Student: What surface does this 68-residue minibinder cover? Its target is a bacterial restriction endonuclease type IV Mrr domain-containing protein.

Target sequence: MENNNSQGLTLTDLVFSLYCYRMGRENVINSKILKNIKVKGKNIEHRIDVYVEFVQMNNLERTIIKTIDSKNVKAKDVWQFDNLLKDLDFFPKGILYFNNKIDEDALKIAKKRNIQVIHFDVIEETIRNVSQTLDLILPDRNVIGDPFWVLMKVKNRTKDNTGDYFGLEDSIPLFTSKKLADALCKRNPDFAVFGLSQHHLSILISFVENGFLPELGIVCPSKQTSSTIDYNGVMYKIGCKNLKEIYMK

Starting binder: MSDTLKKQFKFLLEKAELMAENGDDDEFGPVFKNIYIQLKYIFDNPDDDDDDKLEKLLEYLKKFFIII

Structure prediction before any mutation:
Amino acid sequence: MENNNSQGLTLTDLVFSLYCYRMGRENVINSKILKNIKVKGKNIEHRIDVYVEFVQMNNLERTIIKTIDSKNVKAKDVWQFDNLLKDLDFFPKGILYFNNKIDEDALKIAKKRNIQVIHFDVIEETIRNVSQTLDLILPDRNVIGDPFWVLMKVKNRTKDNTGDYFGLEDSIPLFTSKKLADALCKRNPDFAVFGLSQHHLSILISFVENGFLPELGIVCPSKQTSSTIDYNGVMYKIGCKNLKEIYMK
Amino acid sequence: MSDTLKKQFKFLLEKAELMAENGDDDEFGPVFKNIYIQLKYIFDNPDDDDDDKLEKLLEYLKKFFIII
């Protein structure tokens, strides 16, 4: 039985995961995605790195994916994959994923043989995944504070939340008053005010507890205002334990 | 990967592992596991030519995990 230790992760594992998430997110019906399977061909049995099938317009579409993580994909690698594809009796689409380099001759052969070649840049895919996840876990402009409001940096053109929290005195201020948050925001045009739902607050606390974000402070209304902070408020630093006990439902 | 980048990346990888282990109960647990798997792969398969891309990745991870 193969070891399930994460030290054994391969390009096949990453491409398989990509297809699983992509098909799930797009609600592709009757899809089947398999990794490291054997398929009987016309002449011999073949080992397939990733197998994908789905129904499109009442047609069963089948894709055979080869992953190559060597330093350089050679023409022989493409010929071997082409021979595999030709030995299958259901005429699959062939895709070759590689994560390093590919010879020009290999590219020419793949193009001639109608094999799609895709460079899998794991670093860029991770950046994309993190960016998309930030979009899911960050509040939008319509969220109502429950009970807190925060300032977060926005993109100038789209006003999309970037995920960067405003920092004050080495802490992230949590405002109990939207009016106070708005006042500070006027002096900080790259930021906008966002409400934290209980869900968003839970995520924020988790990030702070695990050392990913700085400490939190609660800003309460006050008649006395610091000359360096043009708003009527006082910030109390608060521990995550107290925050959870007092403000989490 | 440079020694400085390796140190920073190892720190974030350990944080990602903790989130993947601890944040397992809703729509974000599988996401954190996927991010951990990707970071683990990158760490185990270093390439000196990737330093610029790794710095970009660390900037995104900083937004995601750590603000100092």
């Amino acid at each position: 039985m193969e070891n399930n230790n994460s030290q054994g992760l391969t390009l096949t594992d990453l491409v398989f995961s990509l297809y699983c998430y992509r098909m799930g997110r797009e609600n592709v019906i009757n899809s089947k995605i398999l990794k490291n399977i054997k398929v009987k061909g016309k002449n011999i049995e073949h080992r397939i790195d990733v197998y994908v099938e789905f129904v499109q317009m009442n047609n069963l579409e089948r894709t055979i994916i080869k992953t190559i993580d060597s330093k350089n994909v050679k023409a022989k690698d493409v010929w071997q994959f082409d021979n595999l594809l030709k030995d299958l009796d259901f005429f699959p689409k062939g895709i070759l994923y590689f994560n390093n380099k590919i010879d020009e001759d290999a590219l020419k052969i793949a193009k001639k043989r109608n094999i799609q070649v895709i460079h899998f840049d794991v670093i860029e895919e991770t950046i994309r995944n993190v960016s998309q996840t930030l979009d899911l876990i960050l509040p939008d402009r319509n969220v109502i504070g429950d009970p807190f409001w925060v300032l977060m940096k926005v993109k100038n053109r789209t006003k999309d939340n970037t995920g960067d929290y405003f920092g004050l005195e080495d802490s992230i201020p949590l405002f109990t008053s939207k009016k106070l948050a708005d006042a500070l925001c006027k002096r900080n045009p790259d930021f906008a005010v966002f409400g934290l739902s209980q869900h968003h607050l839970s995520i924020l606390i988790s990030f702070v507890e695990n050392g990913f974000l700085p400490e939190l402070g609660i800003v309460c209304p006050s008649k006395q205002t610091s000359s360096t902070i043009d708003y009527n408020g006082v910030m109390y630093k608060i521990g995550c334990k107290n925050l959870k006990e007092i403000y989490m439902k | 990967m440079s020694d400085t980048l390796k140190k920073q990346f190892k720190f974030l990888l350990e944080k990602a592992e903790l989130m993947a282990e601890n944040g397992d109960d809703d729509e974000f647990g599988p996401v954190f596991k996927n991010i951990y798997i990707q970071l683990k792969y990158i760490f185990d398969n270093p390439d000196d030519d990737d330093d610029d891309k790794l710095e970009k990745l660390l900037e995104y991870l900083k937004k995601f995990f750590i603000i100092i």

Tutor: It covers a largely hydrophobic surface. The binder's second and third helices lie along a target helix bearing V122, I123, I127, V130 and L134, and the second also reaches target L9, L14 and Y21. All structures and binding effects here are computed predictions, not measurements. Each round mutates the baseline, meaning the best design so far.

Student: What does L54A do in the binder's third helix?

Tutor: It is predicted to impair binding, so the starting design remains the baseline. Leucine rests against target I123, which alanine hardly reaches. The shorter side chain probably leaves that hydrophobic spot poorly covered.

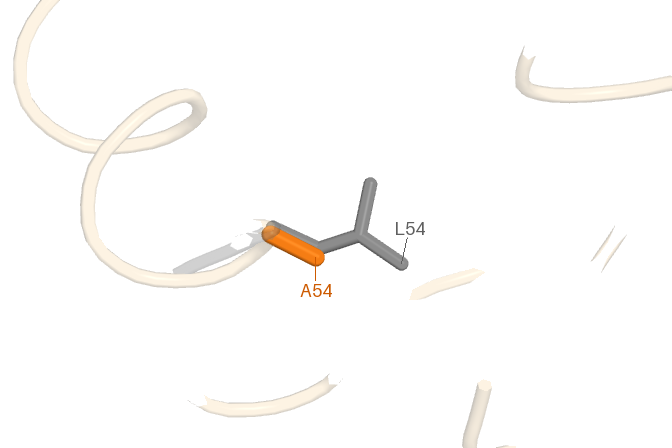
L54A is shown with the old side chain gray and the new one orange; target residues, blue in close-ups, are too distant to appear here. These views use one predicted model apiece and draw its polar contacts as dashes; the text goes by what most predictions agree on, which may be fewer bonds.

Student: And I68F, at the binder's C-terminus?

Tutor: This design is predicted to bind better and becomes the baseline. Isoleucine has no lasting contact, whereas phenylalanine nestles against target I137, F207 and F212, a nonpolar patch that plausibly suits a large ring. The pose also shifts, bringing binder F28 against target F207, binder I66 against target D164 and binder I67 against target L138.

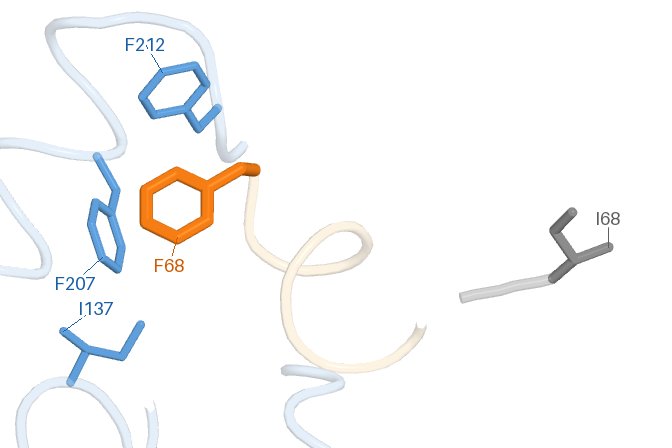
I68F is shown with target I137, F207 and F212.

Student: What about Q38N with D44Q, in the second helix?

Tutor: The predicted effect is positive, and both carry forward. The shorter N38 keeps the hydrogen bond to target T126, gives up the one to N129 and meets V122, while binder N34 picks up a bond to N129. Q44 hydrogen-bonds to the backbone of target L9, where aspartate has no stable contact, perhaps because glutamine is longer and can donate a hydrogen bond. Either mutation could be responsible.

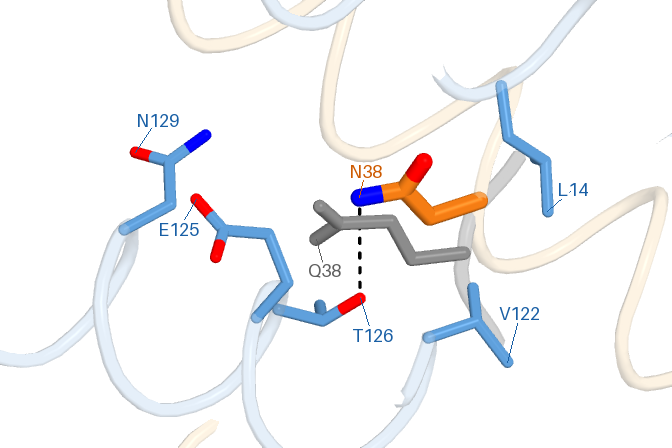
Q38N is shown with target L14, V122, E125, T126 and N129.

Student: How does V31F fare in that helix?

Tutor: It is predicted to be neutral, so valine stays. Valine touches target Y21 and T133, and the ring adds N129 and V130. However, binder Y60 loses target V130 and binder F68 loses target F207, so gains and losses may cancel.

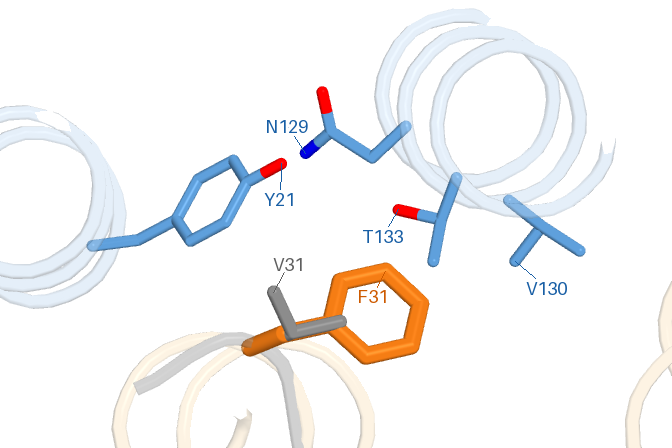
V31F is shown with target Y21, N129, V130 and T133.

Student: Suppose V31F comes with F43V and I66K?

Tutor: Predicted binding is about the same, and the baseline stands. F31 makes the same contacts as in the previous round, and position 43 has no steady contact either way. In the third helix, K66 replaces a glancing contact with a salt bridge to target D164, but binder I35 loses target V130.

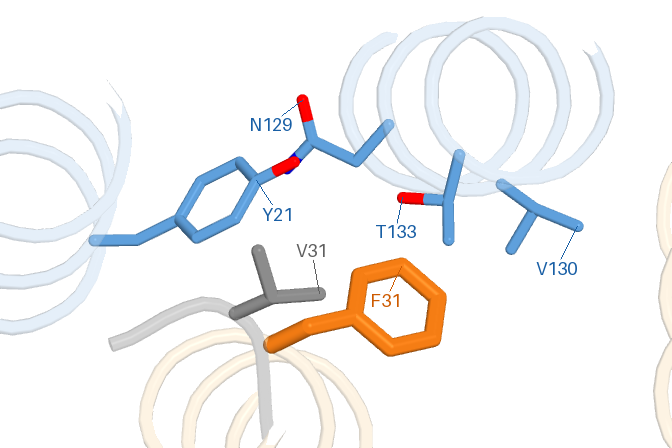
V31F in this combination is shown beside target Y21, N129, V130 and T133.

Student: And V31F with I67Q?

Tutor: Again the predicted effect is neutral, and neither is kept. F31 spreads over the same patch, while position 67, late in the third helix, trades target L138 and F207 for I137. The new amide finds no hydrogen bond to the target.

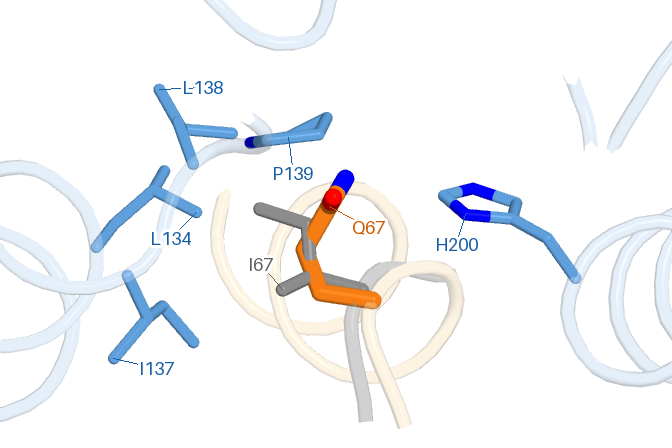
I67Q is shown with target residues including L134, I137 and L138.

Student: What happens with I35W and I67M?

Tutor: The pair is predicted to bind far worse and is dropped. W35 touches target T133 as well as V130, and M67 keeps target F207 but loses L138. The pose shifts, separating binder N34, L57 and F64 from target N129, I123 and V130, respectively. Tryptophan may be too bulky for the middle of the interface, though its effect cannot be separated from methionine's.

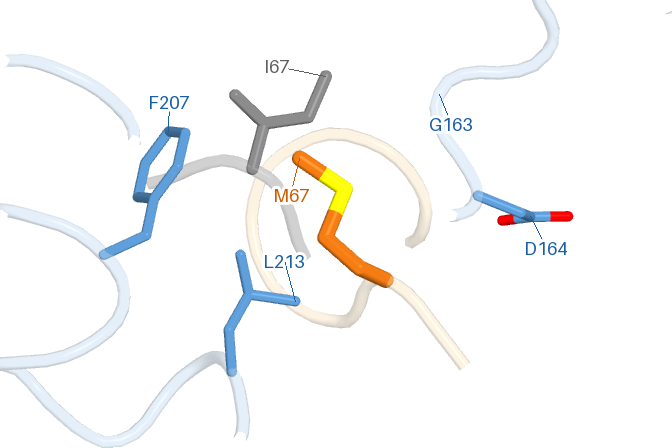
I67M is shown with target G163, D164, F207 and L213.

Student: What about Y60L, I66K and I67Q, all in the third helix?

Tutor: Together they are predicted to improve binding, and all three enter the baseline. L60 keeps target I127 and V130 and exchanges polar S131 for L134, a natural partner for leucine. K66 forms a salt bridge with target D164 and a hydrogen bond to the backbone of T162. Q67 lies against target I137 and L138 and bonds to the backbone of G163. Polar side chains seem to suit this target loop, but both appeared in neutral combinations earlier, and Y60L is never tried alone, so the credit belongs to the set.

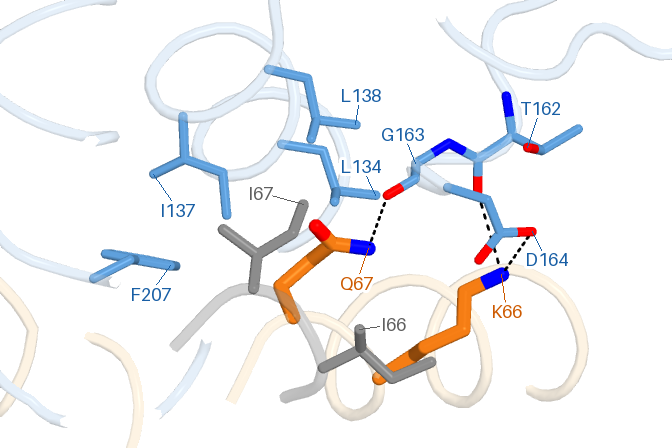
I67Q and I66K are shown with target residues including I137, L138, T162, G163 and D164.

Student: What does K53R do, earlier in that helix?

Tutor: It leaves predicted binding essentially unchanged, so lysine stays. Arginine keeps the salt bridge to target D121, adds one to E124 and touches I123, while binder L57 loses I123. An extra salt bridge may be worth little where water competes for the charges.

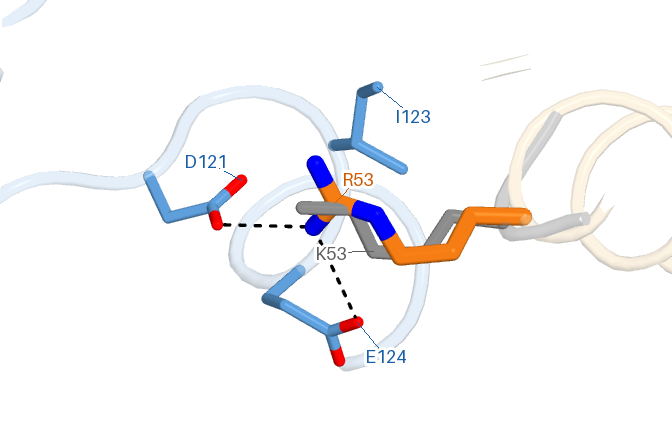
K53R is shown with target D121, I123 and E124.

Student: And K53N?

Tutor: That is also predicted to be neutral and is not adopted. Asparagine loses the salt bridge to target D121 and only grazes the surface, which suggests the bridge is dispensable.

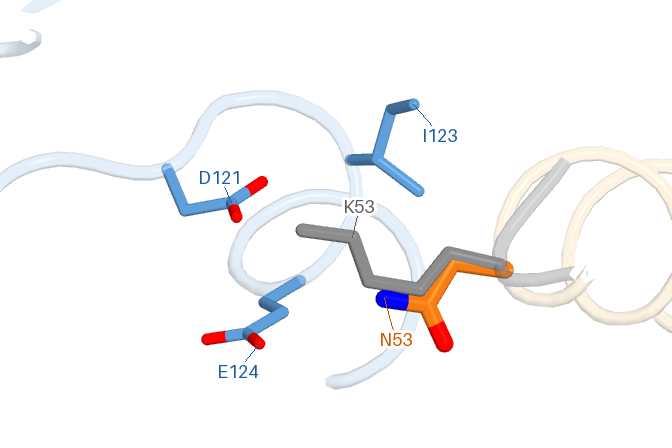
K53N is shown beside target D121, I123 and E124.

Student: How about D50H, in the loop before that helix?

Tutor: The design is predicted to bind about as well, so aspartate remains. Either residue leans on target I123. Binder K53 gains a salt bridge to target E124, while binder Q67 loses its bond to target G163, possibly an even trade.

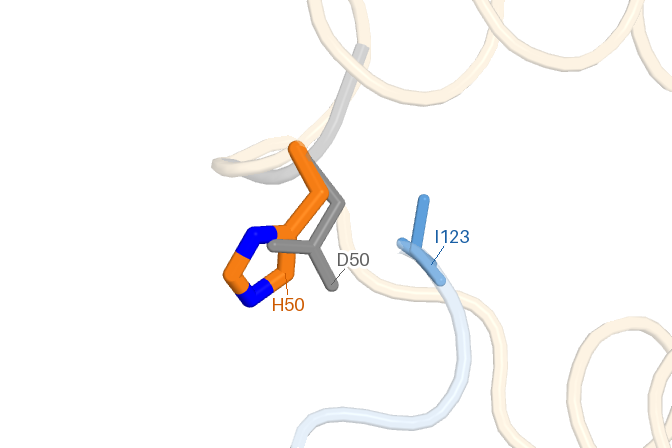
D50H is shown with target I123.

Student: What does K53I give?

Tutor: No appreciable change in binding is predicted, and the baseline holds. Isoleucine swaps the salt bridge for nonpolar contact with target I123 and I127. The position apparently tolerates charged, polar and hydrophobic side chains alike.

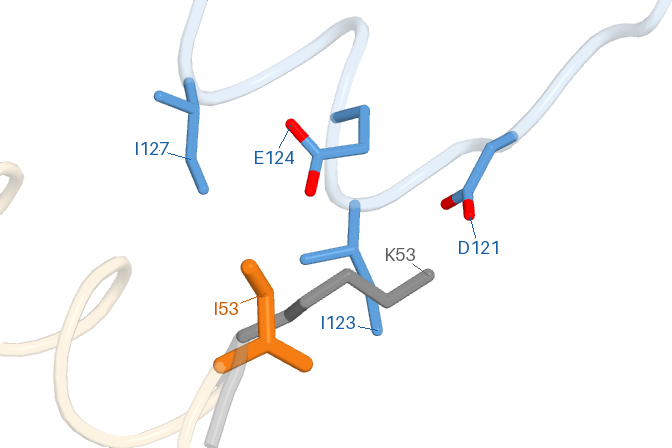
K53I is shown with target D121, I123, E124 and I127.

Student: What about E27D, I37V and K40R together?

Tutor: Their predicted effect is neutral, and none is retained. Loop position 27 goes from brushing target I203 to no lasting contact. In the second helix, V37 still meets target S17 and R40 still meets target L9, as might be expected of conservative mutations.

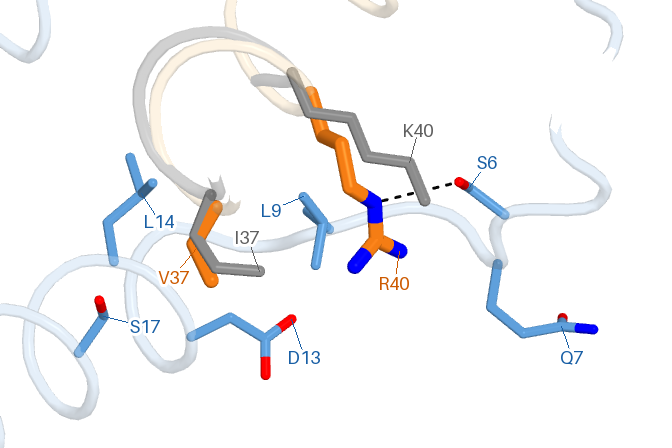
I37V and K40R are shown with target residues including L9, D13 and S17.

Student: And K40W with Q67L?

Tutor: This round is predicted to be neutral too, leaving the baseline as it is. Tryptophan lies against target L9 just as lysine does. L67 stays beside target I137 and G163 but loses L138 and the backbone hydrogen bond, so that bond seems inessential, at least in this pairing.

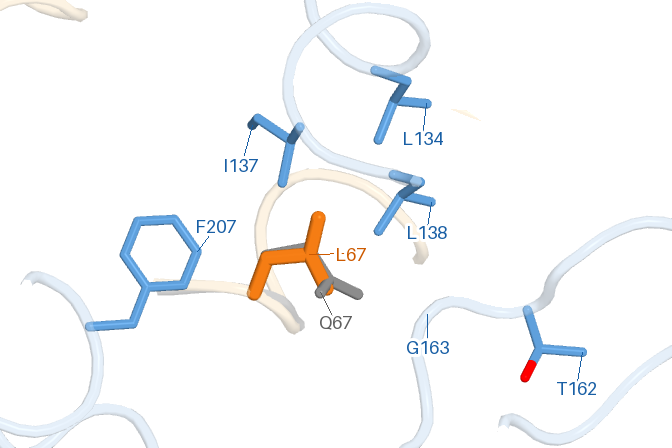
Q67L is shown with target residues including I137, L138 and G163.

Student: What do F28H, V31Q and Y41F do?

Tutor: The combination is predicted to be deleterious and is discarded. In the loop before the second helix, H28 loses phenylalanine's hold on target T133, I137 and F207. F41 keeps its packing but lacks the hydroxyl that bonds to target N99. Q31 gains hydrogen bonds to target N129 and T133, while binder K66 and Q67 lose theirs to the target backbone. Lost hydrophobic cover is a plausible cause, but no single mutation can be blamed.

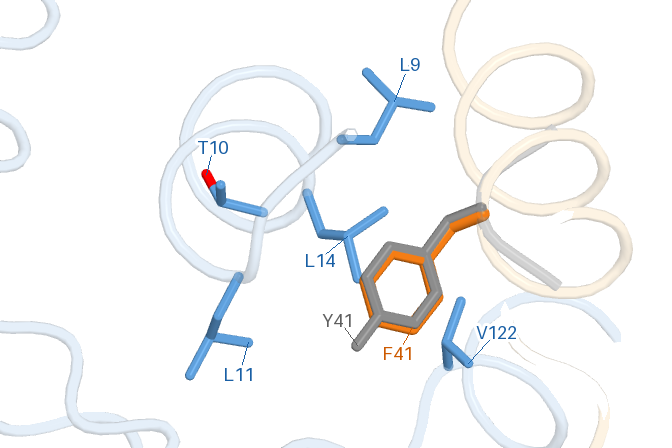
Y41F is shown with target L9, T10, L11, L14 and V122.

Student: Which design comes out best overall?

Tutor: The one carrying Q38N, D44Q, Y60L, I66K, I67Q and I68F, which is predicted to bind far better than the start.

Final binder: MSDTLKKQFKFLLEKAELMAENGDDDEFGPVFKNIYINLKYIFQNPDDDDDDKLEKLLELLKKFFKQF

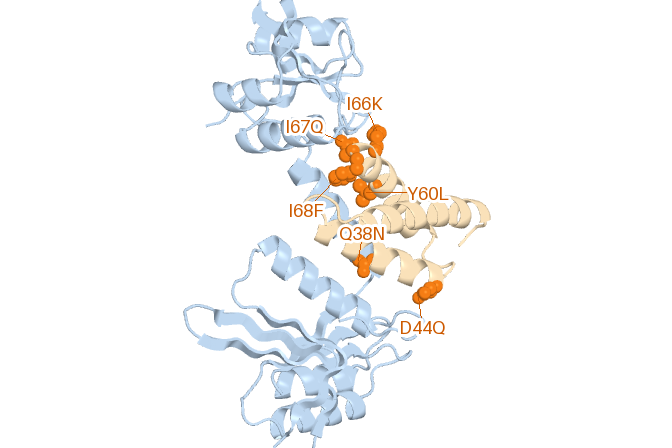
The final complex is shown with the target pale blue, the binder pale orange and the side chains that differ from the start as orange spheres.

Student: So what does this target want from a binder?

Tutor: The predictions favor a hydrophobic face along the target's V122 to L134 helix, supplied by binder I35, I42, L54, L57, L60 and F64. They favor aromatic rings near target I137 and F207, with the clearest evidence for binder F68, and F28 alongside it. Binder Y41 covers the patch around target L9 and bonds to N99.

Around this core, the favored combinations put amides at binder positions 38, 44 and 67 and lysine at 66, several of them reaching the target's backbone. Binder positions 40 and 53 appear tolerant, and extra contacts from F31 or R53 bring no predicted gain. The predictions argue against shrinking L54 to alanine, against I35W with I67M, and against the combination that replaces F28 and removes the hydroxyl of Y41.